Substitutions in a minibinder against VanW

The starting design is a 63-residue minibinder modelled against the vancomycin resistance protein VanW from Weeksellaceae. All structures here are computed, and every statement about binding comes from a prediction of the interface, not a measurement.

Target: MENKIHNLKLVGEKVNNLIIKPNEVFSFWKLIGKPNDKNGFKKGRNLIDGKVSDDFGGGICQFSSILYHLALQTGFKIIERHAHSLDIYEEHERFTPLGAYATVVFGYKDLQFQNIYDFPIQFKSEISEDEIKLSAFSEDKIHINEVKFDYHIVENGVEVQTLVDDELLFKNYYKRL

Starting binder: MDLLKRLREDEPEWIEVEVVELNLSDRTLTVYYVVEDEDGDLELREVRYRFDEDGRVVEVTER

Folding the sequences together gives this model.
Amino acid sequence: MENKIHNLKLVGEKVNNLIIKPNEVFSFWKLIGKPNDKNGFKKGRNLIDGKVSDDFGGGICQFSSILYHLALQTGFKIIERHAHSLDIYEEHERFTPLGAYATVVFGYKDLQFQNIYDFPIQFKSEISEDEIKLSAFSEDKIHINEVKFDYHIVENGVEVQTLVDDELLFKNYYKRL
Amino acid sequence: MDLLKRLREDEPEWIEVEVVELNLSDRTLTVYYVVEDEDGDLELREVRYRFDEDGRVVEVTER
């Protein structure tokens, strides 16, 4: 558990004060780099393809998922995002909305989004034992999108529809194990 | 390091337009965000999501 908080703080330090210029594409892995001990990451629990393991950087998908949710609300154009294909109910720790998952796997799955405004957006982040806090700052007034997740029970899982200002943006299916 | 910050030396007036807080102990996500009314005044809105152990949203509170 404390290793997860450590890894989240490392990610948070790189996101804090980050400025995304007009038309610039944010890349999670370009910012963060390889999650290994040389780069200061610790081993933590990670869920990849339905399997729990201890990997360097374990737990940072919680940060990428919150950042994805923030990016949807702020009005970034999503370039790359990967939902989990499985419902991960066996991981009973800190969690984000099921439809807000953005899985990141170094070398394979990234989170990328583009600032489509004519002015920069800046992030601030604060990580504590009790809280992950992300803030978006804008040079001008912007419309914050309303993001909703509609859940539909299906044969062996749940379909999650992501609605942005009442428009369907994504459908994702999560198989229950 | 400071040279990279010089490439970002534009220091515009920043508006905090959104804050997202995840409480790590009670599984709640709170979003604070700013909307503009018809008169151009900024108003704060709050949406709070509560999750069960499986990560499903079980309560949404809006203000």

The binder's first strand runs alongside a target strand, making backbone hydrogen bonds to target Ile132, Leu134, Ala136 and Ser138. Binder Glu18, Val20 and Leu22 face a target helix, while binder Trp14 lies against target Pro120, Gln122 and Phe137. Each trial is compared with the reference, the best design so far.

Trial 1 combines p.Gly55Tyr and p.Arg56Glu, and predicted affinity is much lower. In the reference, this binder loop grazes target Phe95 and Thr96 and brings Arg56 near target Arg176. The variant cannot be placed reliably. The loop may need glycine's small size or flexibility, but the two effects cannot be separated.

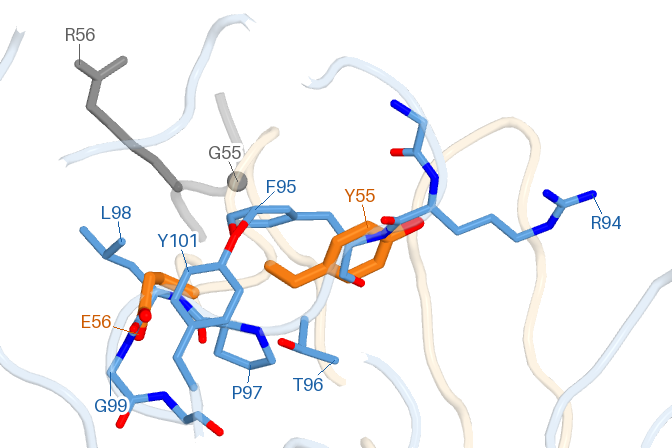
Substitutions p.Gly55Tyr and p.Arg56Glu, overlaid on the reference pose near target Phe95 to Leu98, with old side chains gray, new ones orange and target residues blue. Each close-up shows one of several predicted models, with close polar atoms joined by dashes; a bond that most other predictions lack is treated as absent in the text.

Trial 2, p.Leu24Val with p.Ser25Asp, lowers predicted affinity. In this binder loop, Val24 keeps the backbone hydrogen bond to target Asp130 but loses leucine's packing there. Asp25 puts a negative charge beside the same aspartate, which serine only brushed. Lost packing and repulsion could both contribute.

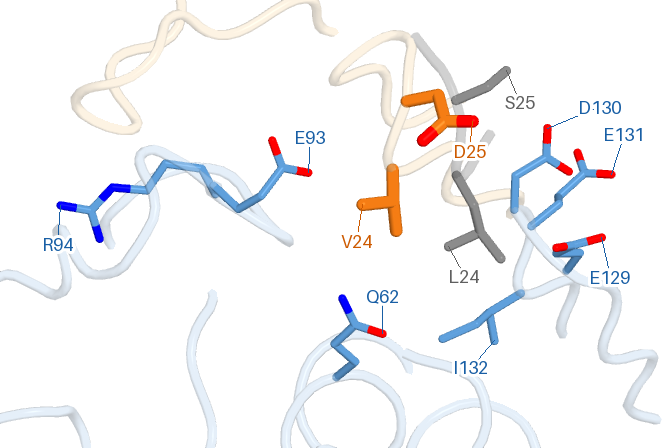
Substitutions p.Leu24Val and p.Ser25Asp beside target Glu129, Asp130 and Glu131.

Trial 3 makes p.Tyr49Trp, leaving predicted affinity about the same. The larger ring on the third strand rests against target His69, which tyrosine scarcely reached, and Pro97. Binder Val57 loses its own contact with that proline, so the gain may be offset.

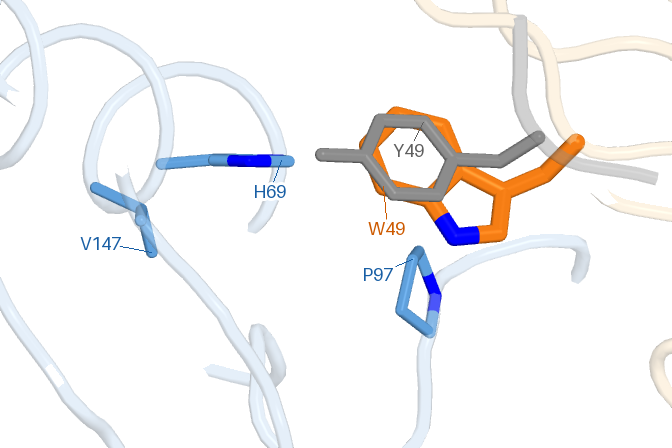
Substitution p.Tyr49Trp with target His69, Pro97 and Val147.

Trial 4 introduces p.Glu18Ile, and predicted affinity is higher. This first-strand position gives up a hydrogen bond to target Thr74, keeps its backbone pairing, and adds packing against target Leu70 and Ala136 to that on Gln73 and Ile144. A branched hydrocarbon probably suits this largely nonpolar site better than a carboxylate, which is costly to shield from water. The variant becomes the reference.

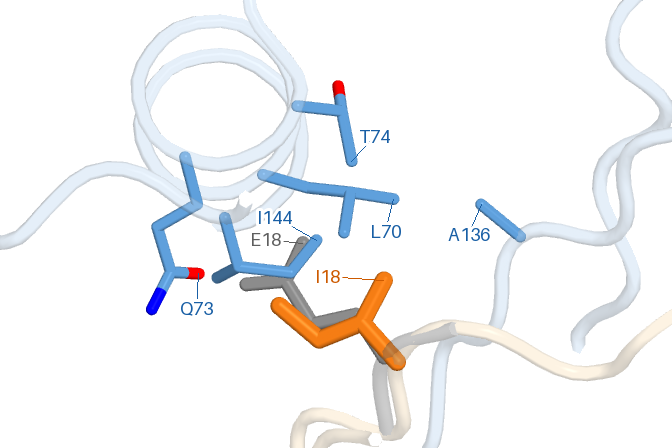
Substitution p.Glu18Ile among target Leu70, Gln73, Thr74, Ala136 and Ile144.

Trial 5 pairs p.Glu16Ala with p.Leu24Glu and gives much lower predicted affinity. Ala16 loses glutamate's contacts with target Ser135 and Phe137. Glu24 exchanges packing on target Asp130 to Ile132 for a salt bridge to target Lys4 and a hydrogen bond to Gln62. Binder Val17 also loses its backbone bond to target Ala136 while Ala16 gains one to Ser138, suggesting a disturbed strand pairing that the new polar contacts cannot repay.

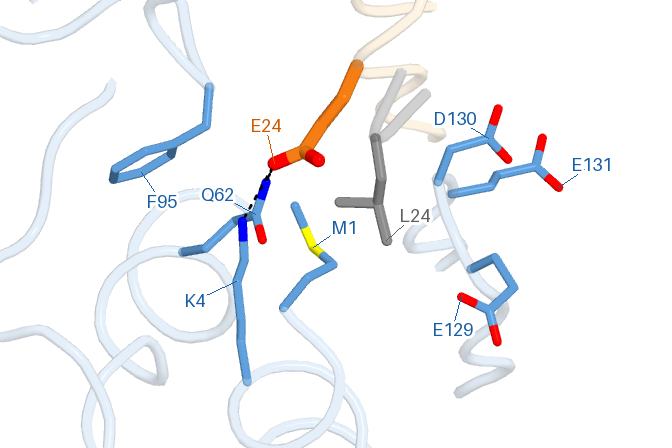
Substitution p.Leu24Glu with target Lys4, Gln62 and Asp130.

In trial 6, p.Arg6Ser and p.Glu16Ala together lower predicted affinity. Position 6, in the binder's helix, has no stable target contact with either residue. Ala16 still touches target Phe137 but loses the hydrogen bond and packing with Ser135. That loss, or alanine's weak preference for strands, may be responsible, though an effect on the helix remains possible.

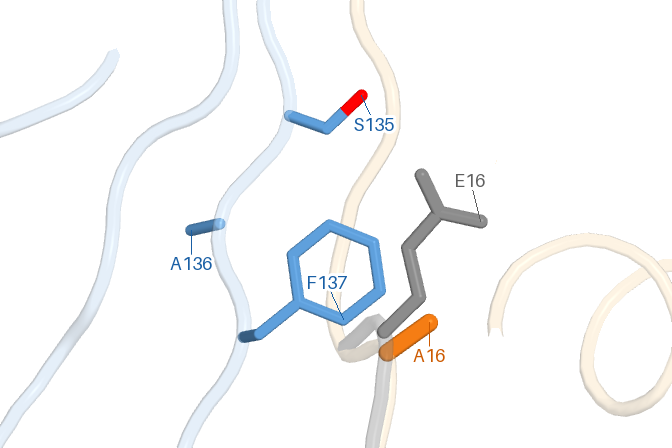
Substitution p.Glu16Ala beside target Ser135, Ala136 and Phe137.

Trial 7 combines p.Glu16Pro and p.Asp54Glu, and predicted affinity comes out higher. Pro16 also gives up target Ser135 and keeps Phe137, but its ring may hold the binder backbone in a suitable shape. Where Asp54 made little contact, the longer Glu54 forms a salt bridge with target Arg176 and a backbone hydrogen bond to Arg94. Binder Glu11 gains a salt bridge to target Lys124. Either substitution could account for the improvement, and both enter the reference.

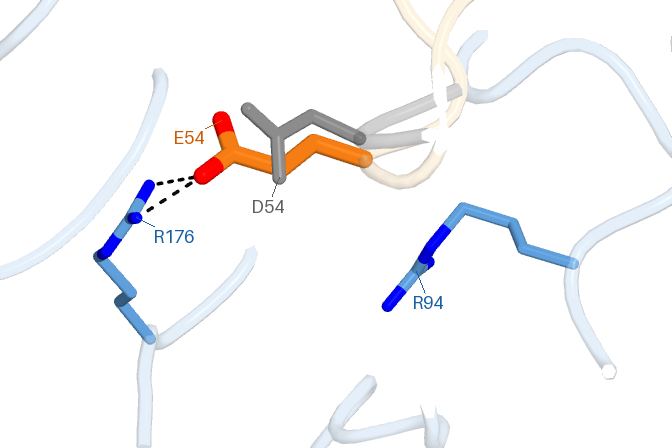
Substitution p.Asp54Glu with target Arg94 and Arg176.

Trial 8 is p.Phe51Asp, and predicted affinity falls. From the third strand, Phe51 covers target Phe95, Thr96 and Pro97, whereas aspartate only skims Thr96. A short, charged side chain seems a poor replacement for an aromatic face against this loop.

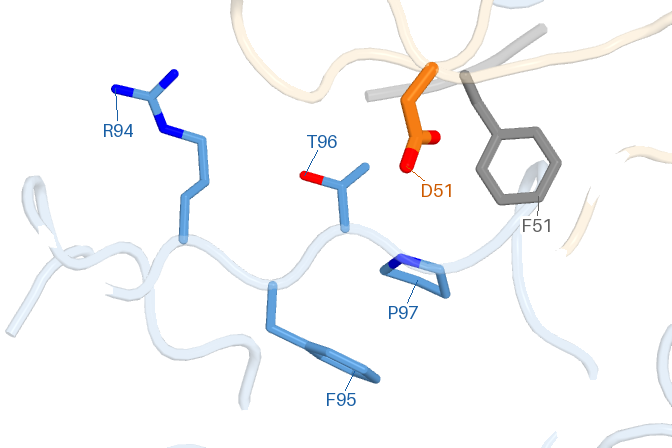
Substitution p.Phe51Asp against the target loop from Arg94 to Pro97.

With p.Glu21Tyr and p.Arg56Phe in trial 9, predicted affinity is essentially unchanged. Tyr21 keeps the packing on target Glu131 and Lys133 without placing a like charge near Glu131. Phe56 likewise removes a charge near target Arg176 and extends packing from Tyr151 to Leu98 and Val158. These contacts look favorable and do not explain the flat result. Neither substitution is kept.

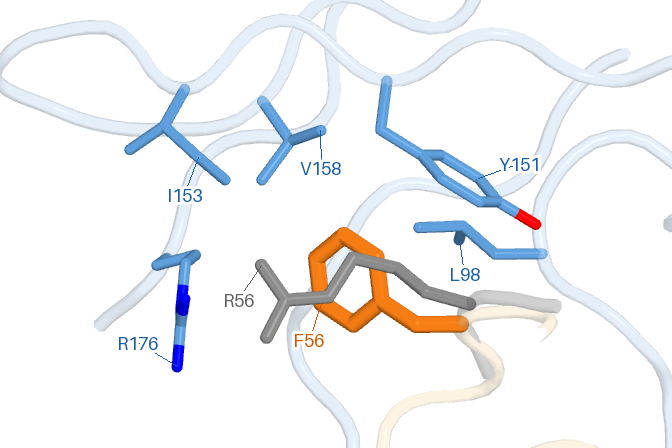
Substitution p.Arg56Phe among target Leu98, Tyr151, Val158 and Arg176.

Trial 10, p.Leu22Gln with p.Leu24Tyr, leaves predicted affinity level. At the end of the first strand, Gln22 retains leucine's contacts and adds hydrogen bonds to target Gln62 and the Phe95 backbone. Tyr24 reaches target Phe95 and Glu129 but leaves Leu8. Losses elsewhere, including the bridge from binder Glu54 to target Arg176, may cancel the gains. The reference stands.

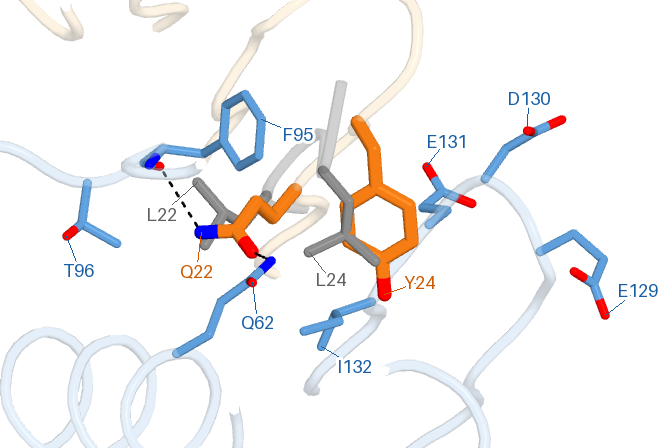
Substitutions p.Leu22Gln and p.Leu24Tyr near target Gln62, Phe95 and Glu129 to Ile132.

Trial 11 makes p.Val20Leu and p.Glu62Arg, raising predicted affinity. Val20 packed against target Ile66, and the longer leucine also reaches His69 and Leu70 on that helix. On the binder's fourth strand, Arg62 forms a salt bridge with target Glu146, where glutamate had no lasting contact. Fuller packing and complementary charge are both plausible causes, and the pair is carried into the reference.

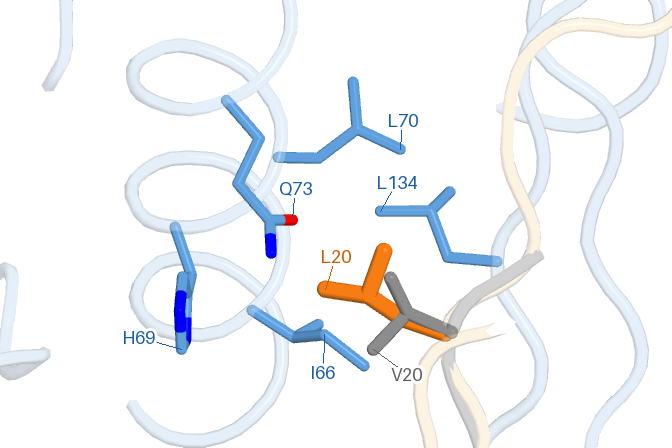
Substitution p.Val20Leu with target Ile66, His69, Leu70 and Leu134.

Trial 12 joins p.Glu11Asp to p.Glu21Pro, and predicted affinity drops sharply. In the binder loop, Asp11 keeps the salt bridge to target Lys124 but loses packing on it and Phe137. Pro21 loses a salt bridge to target Lys133, and neighboring binder Leu20 loses contact with target Ile66 and His69. Proline lacks a backbone amide hydrogen and may distort this part of the strand, though its effect is not isolated.

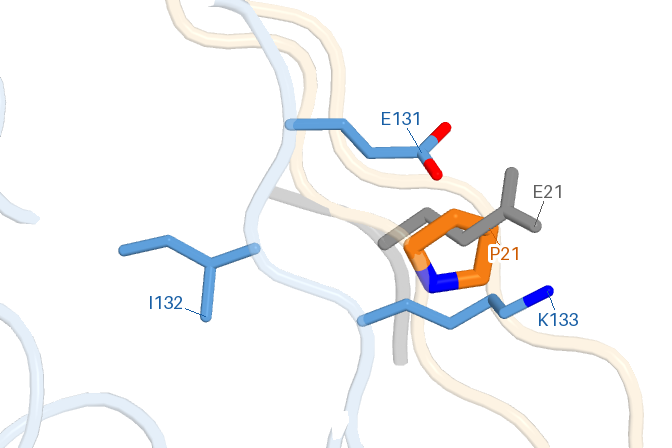
Substitution p.Glu21Pro beside target Glu131, Ile132 and Lys133.

Trial 13 tests p.Pro16Met alone, and predicted affinity is lower. Both residues touch target Phe137, but binder Leu7 and Glu11 lose packing on target Phe137 and Lys124, respectively. This fits the idea that proline's rigidity near the start of the strand helps position the preceding loop and helix.

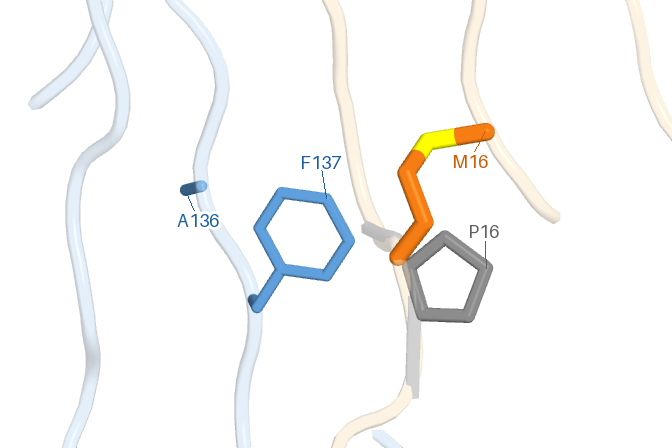
Substitution p.Pro16Met next to target Ala136 and Phe137.

In trial 14, p.Ile15Ala and p.Glu54Met give far lower predicted affinity. Ala15 keeps the backbone bond to target Ser138 but loses isoleucine's packing on Asp140, and may support the strand less well. Uncharged Met54 cannot maintain the salt bridge to target Arg176. How the cost divides between them is unknown.

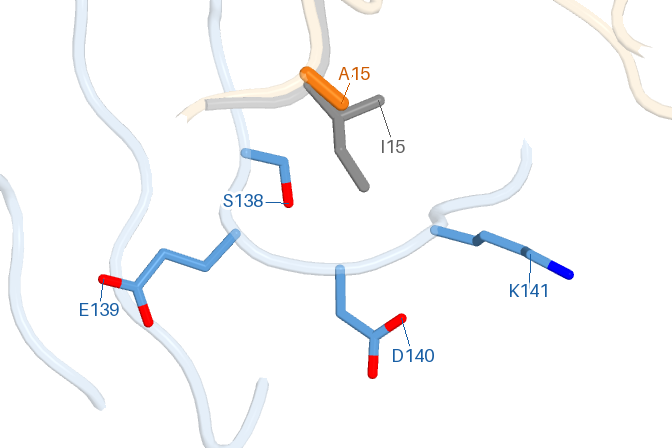
Substitution p.Ile15Ala along target Ser138 to Lys141.

Trial 15 pairs p.Glu36Asp with p.Glu53Trp, and predicted affinity hardly moves. On the second strand, the shorter Asp36 preserves the packing and salt bridge with target Lys141, so either acid appears adequate. Trp53 loses a backbone hydrogen bond to target Arg94 and only brushes it. The pair is not retained.

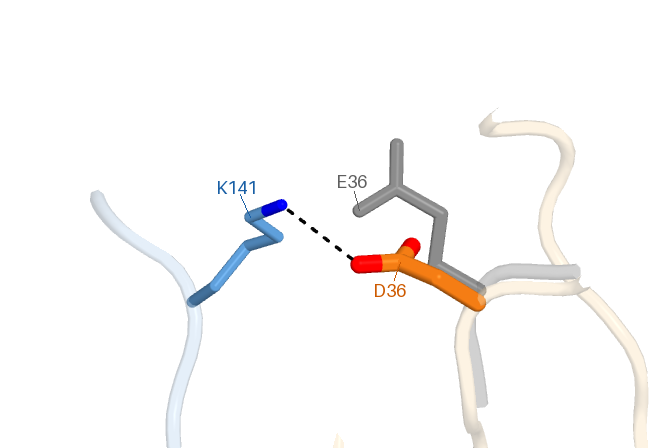
Substitution p.Glu36Asp with target Lys141.

Trial 16, p.Glu21Phe, yields about the same predicted affinity. The ring packs against target Glu131 and Lys133 as glutamate did. Removing the charge eliminates both repulsion from the former and a salt bridge to the latter, which may balance out. The reference keeps Glu21.

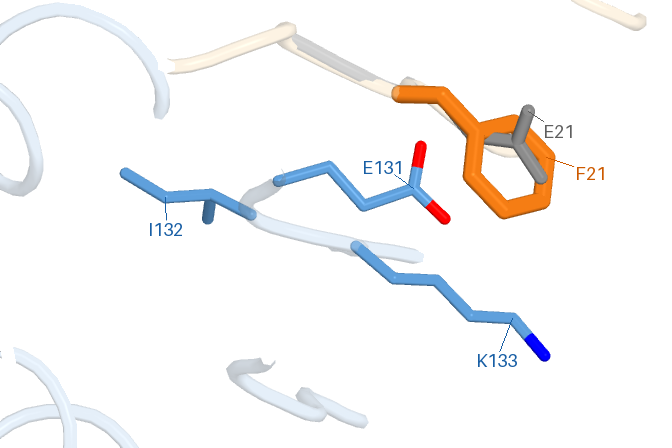
Substitution p.Glu21Phe beside target Glu131, Ile132 and Lys133.

The best design overall comes from trial 11 and carries p.Glu16Pro, p.Glu18Ile, p.Val20Leu, p.Asp54Glu and p.Glu62Arg. Its predicted affinity is much higher than that of the starting design, and its interface is modelled with confidence.

Final binder: MDLLKRLREDEPEWIPVIVLELNLSDRTLTVYYVVEDEDGDLELREVRYRFDEEGRVVEVTRR

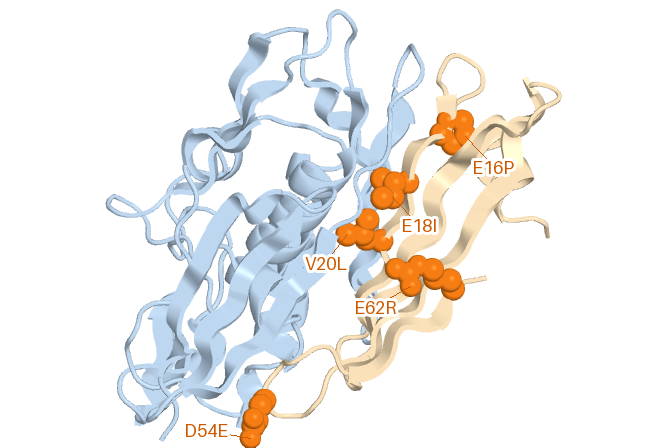
The final complex, with the target pale blue, the binder pale orange and side chains that differ from the start as orange spheres.

Against this target, the predictions favor a binder whose residues 15 to 24 pair through the backbone with target Asp130 to Ser138 and present nonpolar side chains to the adjacent target helix. The clearest evidence, from single substitutions, supports isoleucine over glutamate at binder position 18, proline over methionine at 16, and phenylalanine over aspartate at 51. Paired substitutions suggest leucine at 20, bulky hydrophobic residues at 15 and 24, and complementary charges, with binder Glu54 facing target Arg176 and binder Arg62 facing target Glu146. Binder position 21 accepts glutamate or an aromatic ring.

The predictions argue against proline at binder position 21, alanine at 15 or 16, valine at 24, acids at 24 or 25 beside the target's acidic loop, and tyrosine at 55 with glutamate at 56, although all of these were seen only in pairs. Extra contacts often leave predicted affinity unchanged, especially when others are lost in exchange.